Designing a minibinder against a gp53-like domain

How can a helical binder grip a surface of strands and loops, where nonpolar side chains lie among polar groups that lose water when covered? That is the problem posed by our target, a gp53-like domain-containing protein from Enterobacteriaceae. Every structure and binding effect here is computed, not measured.

The target sequence: MMPFARYFCIFINVGLGGGAKLAAAIGAGGTPGYISIPCLIAGVEKKIVIQWGWNAAKPSTTGGDGNTIVFPIAFDTACAAVVATYDNVSGSVPIHSTGGYTTTSFLLRCSVSSGSYYYRWIAVGY

The starting binder, 93 residues long: QKKLSSASNLKLLEKFYDELQKMLSKYFKEKKSTIEQVATYNRVMSDLMVKISQYKNEGDVSRSEVKEIMRNSAKEFSKVFPDIDFKAFLRKF

Predicted structure:
């Protein structure tokens, strides 16, 4: 017995747009956390994912490296951007960078030789 | 005095960090991971990386201290990665 098949057919018959057929957004709160938002990009069903966390930057004066930070969930296609801000208002605030974006991780570095420097970060991708 | 000087002890800890990163990065690419697994990886690896940086710049580290750090890290990972034998992993070090 499939009573829900009738309700699905009603959706199709009233001609609701593609957005009305998308799944609800899902996520996990806390730190780290994420929200995954179903959407249409150029007519294709995609998810926009926003993720966040709190982690140390690798102190390095040479560059070309960083602390590998794994996203709570993998992006399907690409990490579009990561922004990070130093999570402390005391003392010297080191210059930092992000890079090496993959669907699963990014690199976080600060331009000092040593120390413990933690950042809040936000990543967006699809 | 010691068979492993502070520099050698630090190099052991760096090797442990690198091998963990290699193994767990592969895990995350090949398997569905939980947010708890990712959070634990990021936290424990960040703590190790900070300690390594501090020892490089300002301090000596003993072999017993390195072994304790490695055991504590493996313990934390064992809580969230039941399919990985961290006791066997530790024996390489």

Mutations are always in the binder, and each variant is built on and compared with the current lead, the best design so far.

1. We begin with Gln21Met in helix 1, where the glutamine grazes target Thr68. We examine predicted binding, and the result is parity with the starting design, which we keep. Methionine also just brushes Thr68, so the contact is probably too marginal here for its polarity to matter.

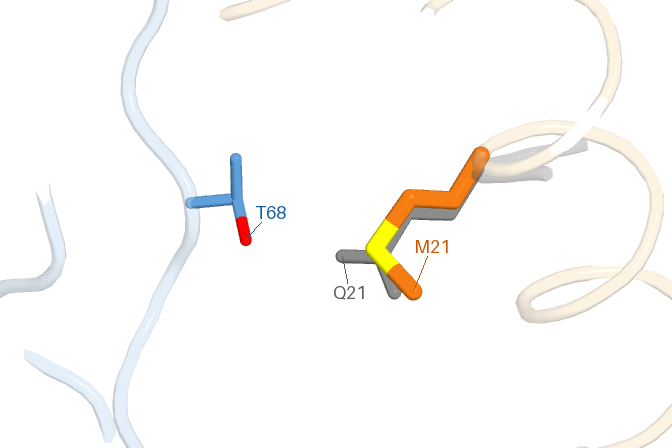
Gln21Met beside target Thr68, with the old side chain gray, the new one orange and the target blue. The close-ups each come from a single predicted structure, whose polar contacts are dashed; the discussion ignores those that don't recur across predictions.

2. Leu20Ser changes a helix 1 residue with no lasting target contact. With it, the complex is predicted to form more readily, and this becomes the current lead. Serine makes no steady contact either, but binder Tyr17 and the Asn42 backbone gain hydrogen bonds to target Asn67 and Asn55, respectively, while binder Gln21 settles against target Thr68. Perhaps the smaller side chain lets the helices seat differently.

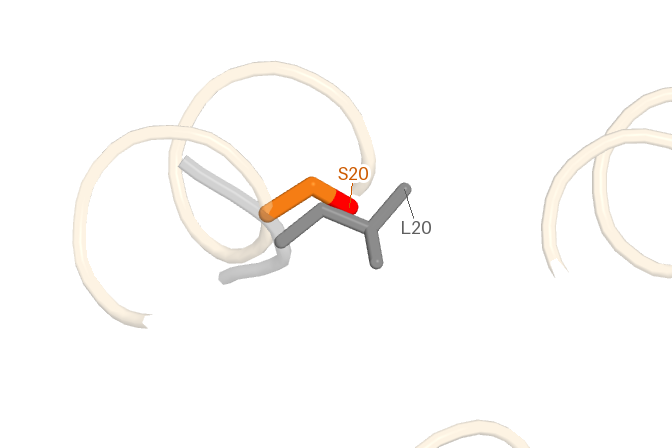
Leu20Ser, with no target residue near enough to draw.

3. Ser53Leu, in helix 2, replaces a serine that touches target Pro59 and hydrogen-bonds to the Gly115 backbone. The prediction: a far worse binder. No reliable binding arrangement emerges. Leucine cannot make that bond and is probably too bulky beside this target loop.

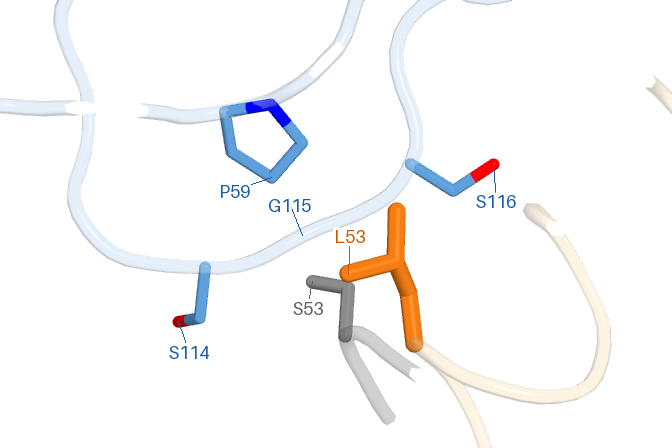
Ser53Leu with target Pro59, Ser114, Gly115 and Ser116.

4. Phe28Met/Ile35Leu alters residues in helices 1 and 2 that rest on target Val70 and Pro72, respectively. Modelled binding comes out level with the current lead, which stays. Both contacts persist, binder Leu35 also reaches target Pro32, and binder Asn57 gains a hydrogen bond to target Ser114. This patch seems to tolerate conservative hydrophobic exchanges.

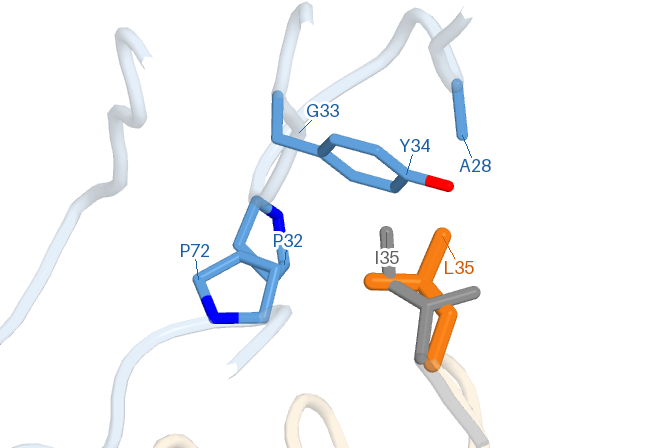
Ile35Leu with target Pro32, Tyr34 and Pro72.

5. Met45Ile replaces a helix 2 methionine that only skims target Asn67. The complex is now expected to form far less readily. The binder sits differently, with its Ile45 against target Pro32. Branching close to the backbone may disturb the helix packing that supports the earlier orientation.

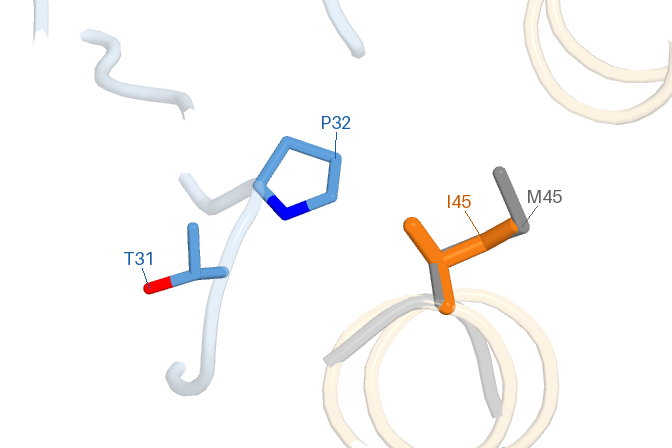
Met45Ile with target Thr31 and Pro32, the old binder overlaid on the variant's pose.

6. Ile35Asn/Tyr41His/Asn57Gln changes helix 2 residues lying against target Pro72, Val70 and Ser114, in that order. The computed verdict: a much poorer binder. Binder His41 keeps its contact and Gln57 adds a hydrogen bond to target Ser114, but binder Asn35 only grazes target Ala28, Tyr34 and Pro72. Lost hydrophobic packing is a plausible cause, though no mutation is isolated.

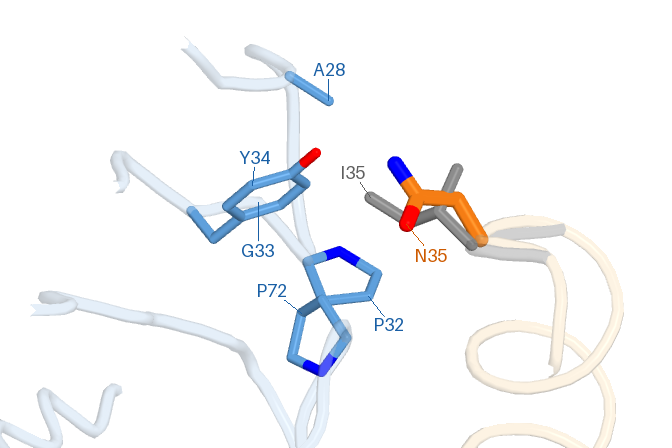
Ile35Asn with target Ala28, Tyr34 and Pro72.

7. Tyr17Phe removes the hydroxyl from a helix 1 tyrosine that hydrogen-bonds to target Asn67. Predicted binding shows a loss relative to the current lead. Phenylalanine finds no steady partner, and despite some new packing elsewhere, binder Asn42 and Ser46 lose bonds to target Asn55, and binder Gln21 leaves target Thr68. In this background, the hydroxyl appears to steady a wider network.

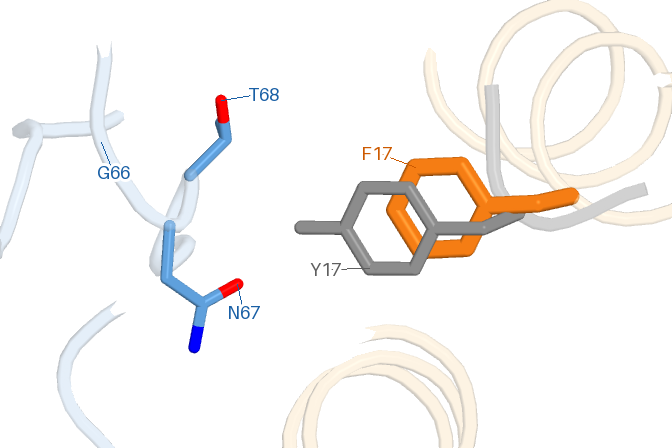
Tyr17Phe with target Gly66, Asn67 and Thr68.

8. Ala39Met enlarges a helix 2 residue that sits on target Pro32. If the binder takes this mutation, the modelled complex forms much less readily. Methionine still meets Pro32, and binder Met49 gains packing, but binder Asn42 and Ser46 lose their bonds to target Asn55. The extra bulk may nudge the helix out of register.

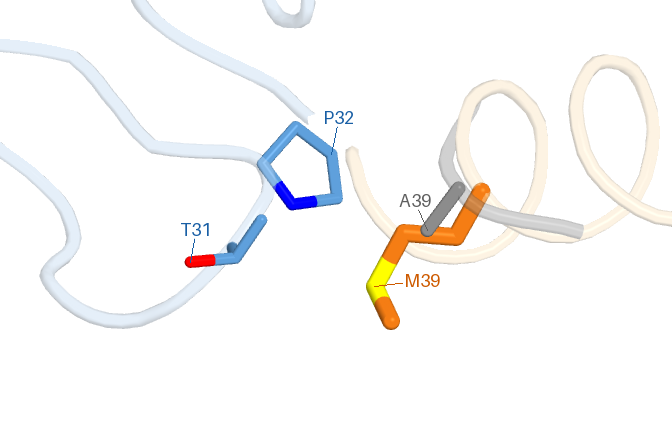
Ala39Met with target Thr31 and Pro32.

9. Ser33Tyr lies in the loop between helices 1 and 2, where serine has no persistent target contact. The prediction: a better binder, which we carry forward. Tyrosine hydrogen-bonds to the backbone of target Ala74, apparently spanning a gap that serine cannot.

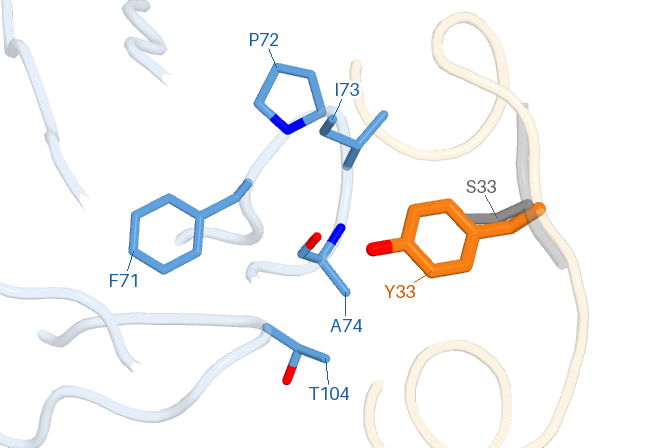
Ser33Tyr with target Phe71, Pro72, Ile73, Ala74 and Thr104.

10. Val50Thr puts a hydroxyl on a helix 2 position that contacts target Ser116 and Tyr118. Computed binding is on a par with the current lead, so valine stays. Threonine keeps both contacts, suggesting that shape matters more than polarity here.

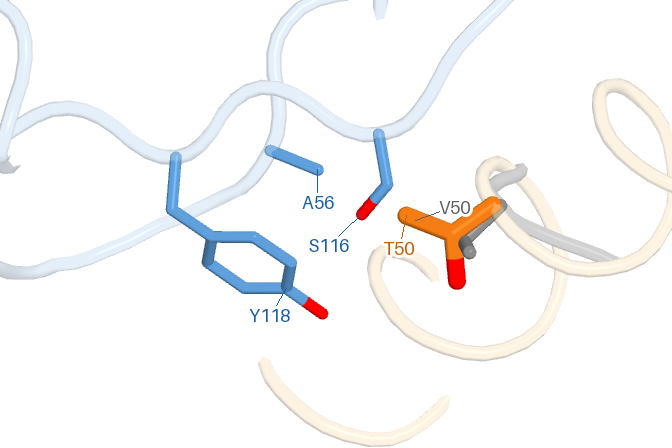
Val50Thr with target Ala56, Ser116 and Tyr118.

11. Gln1Asp changes the binder's first residue, which has no stable target contact. The complex is predicted to form about as readily, and we keep glutamine. Aspartate finds no partner either, which probably explains the indifference, although binder Ile35 loses touch with target Pro32.

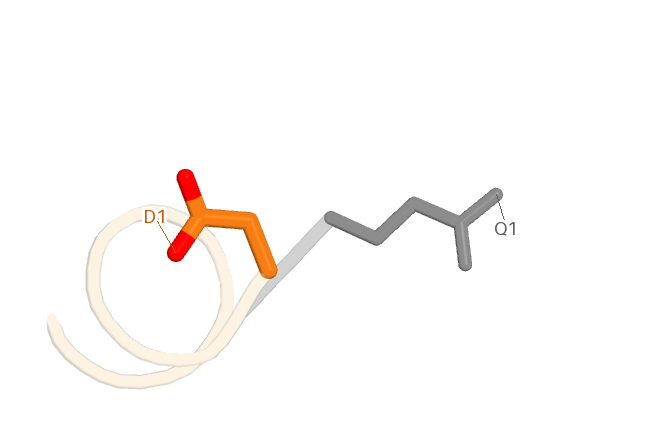
Gln1Asp, with no target residue close enough to show.

12. Phe28Met/Tyr33Phe/Ser46Asn spans helix 1, the loop and helix 2. Binder Phe28 rests on target Val70, and binder Tyr33 bonds to the target's Ala74 backbone. Binder Ser46 hydrogen-bonds to target Asn55, Asn67 and the Ala56 backbone, and touches Tyr118. The modelled outcome: a far weaker binder. It has no dependable placement. Since Phe28Met is tolerated in variant 4, suspicion falls on the lost loop hydroxyl or a mismatched amide at position 46, but we cannot separate them.

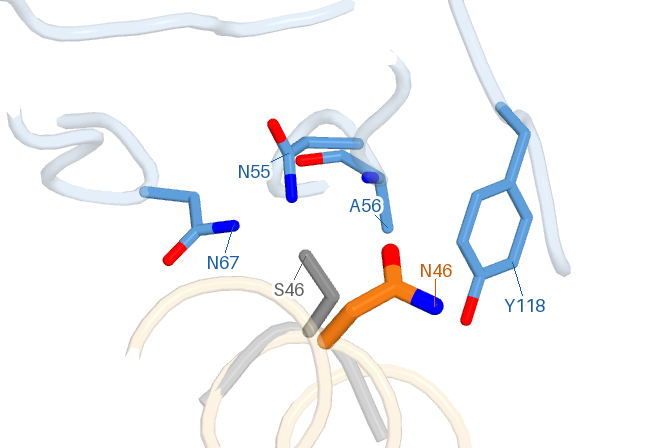
Ser46Asn overlaid on the earlier design's pose, with target Asn55, Ala56, Asn67 and Tyr118.

13. Asn42His changes a helix 2 residue that touches target Asn55 and Ile69, bonds to the Val70 backbone, and bonds through its own backbone to Asn55. Predicted binding falls below that of the current lead. Histidine still bonds to both partners but trades target Ile69 for Pro32. Binder Gln21 and Tyr33 gain contacts, yet binder Ser46 loses bonds to target Asn55 and Ala56. The ring seems to fit at its neighbor's expense.

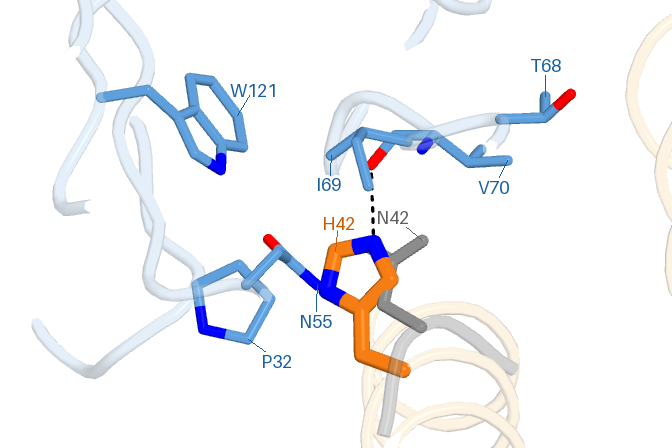
Asn42His with target Pro32, Asn55, Ile69 and Val70.

14. Met49Ile/Asn57Glu lies in helix 2, where methionine contacts target Lys58, Pro59 and Asn67, and asparagine contacts target Ser114. With both mutations, the complex is expected to form more readily, and we adopt them. Isoleucine retains Lys58 and Asn67, while glutamate hydrogen-bonds to target Ser114 and the Gly115 backbone. Binder Tyr41 also gains a bond to the target's Thr68 backbone. A carboxylate plausibly suits the loop's hydrogen-bond donors, but the credit belongs to the pair.

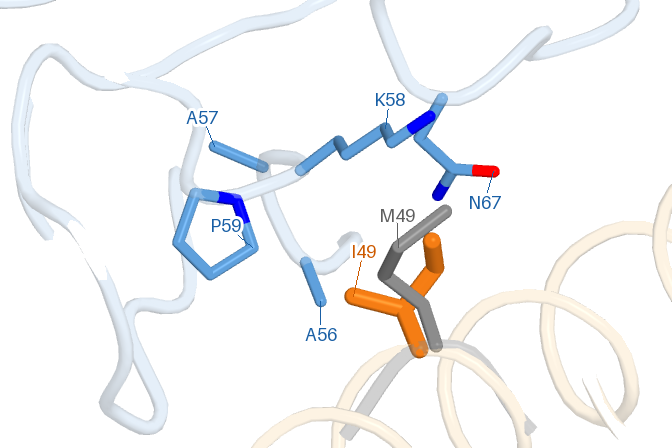
Met49Ile with target Ala56, Lys58, Pro59 and Asn67.

15. Gln21Glu/Asn42Asp turns two amides into acids. The glutamine lies against target Thr68, while the asparagine touches target Ile69 and bonds with Asn55 and the Val70 backbone. The prediction: a far worse binder. No convincing complex emerges. These carboxylates cannot donate hydrogen bonds, so one or both may be poorly matched to backbone carbonyls along this target strand.

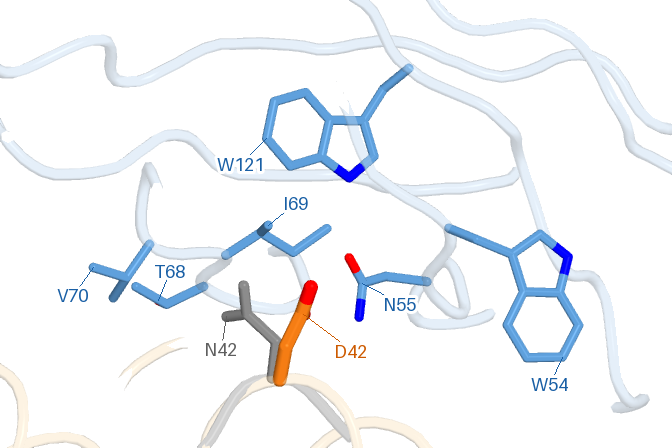
Asn42Asp overlaid on the earlier design's pose, with target Asn55, Thr68, Ile69 and Val70.

16. Tyr17Phe/Val38Ala/Ser46Asp involves both helices. The tyrosine bonds to target Asn67, the valine contacts target Val70, Phe71 and Pro72, and the serine engages target Asn55, Ala56, Asn67 and Tyr118. Computed binding shows a gain over the current lead, and all three are carried forward. Aspartate keeps serine's hydrogen bonds and adds packing against Asn55, alanine retains only Val70, and phenylalanine meets target Lys58. Binder Asp18 forms a salt bridge with that lysine, and binder Gln21 bonds to the target backbone at Gly66 and Thr68, while binder Ile35, Ala39 and Asn42 give up some contacts. Tyr17Phe alone is unfavorable in variant 7, so its effect seems to depend on context, perhaps on how helix 1 is seated.

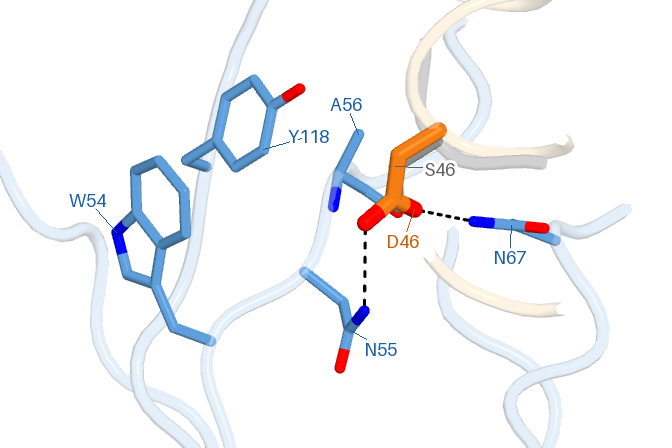
Ser46Asp with target Trp54, Asn55, Ala56, Asn67 and Tyr118.

17. Lys56Tyr/Glu57Gln changes two helix 2 residues that touch target Ser114. The lysine also bonds to the target's Ser113 backbone, and the glutamate to Ser114 and the Gly115 backbone. The complex is predicted to form about as readily, so the current lead stands. Tyrosine keeps only the packing, glutamine disengages, and binder Gln21 gains a bond to target Thr68. The lost bonds may be worth little in water, or be offset by the new one.

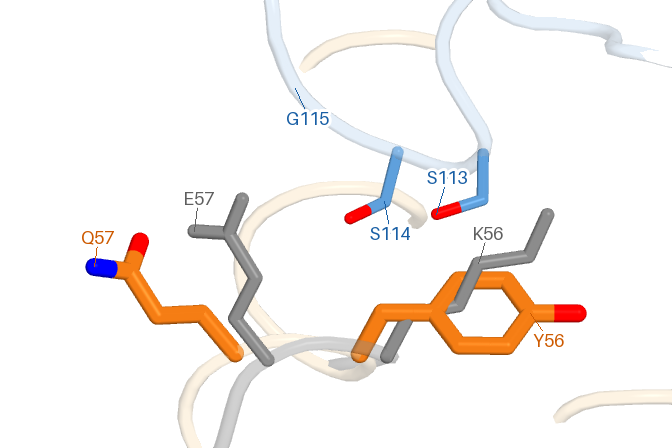
Lys56Tyr/Glu57Gln with target Ser113, Ser114 and Gly115.

The best design overall is variant 16, which carries Tyr17Phe/Leu20Ser/Ser33Tyr/Val38Ala/Ser46Asp/Met49Ile/Asn57Glu. It is predicted to bind far better than the starting design, with a confidently modelled interface.

Its sequence: QKKLSSASNLKLLEKFFDESQKMLSKYFKEKKYTIEQAATYNRVMDDLIVKISQYKEEGDVSRSEVKEIMRNSAKEFSKVFPDIDFKAFLRKF

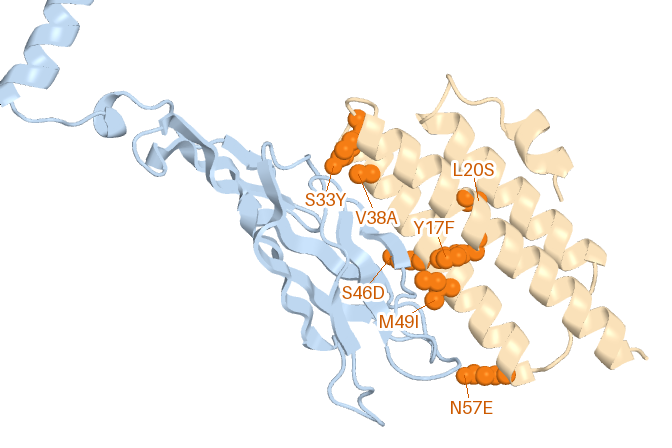
The final complex, with the target pale blue, the binder pale orange and side chains that differ from the start as orange spheres.

So what does this target want? At the center, the predictions favor compact polar side chains on the binder: Asn42 for the target's Val70 backbone, Asp46 or serine for target Asn55, Ala56 and Asn67, and a small Ser53 beside target Gly115. They favor hydrophobic residues at binder positions 28 and 35, near target Val70 and Ile73, and tyrosines at 33 and 41 that reach the target backbone. In the best combination, binder Phe17, Asp18 and Ile49 surround target Lys58, binder Gln21 bonds to the target backbone, and binder Ser20 seems to help indirectly. Binder positions 50, 56 and 57 look more forgiving.

The predictions argue against bulkier side chains at binder positions 39, 42 and 53, and against isoleucine at 45. With less certainty about the individual culprits, they also disfavor asparagine at 35 or 46 and paired acids at 21 and 42.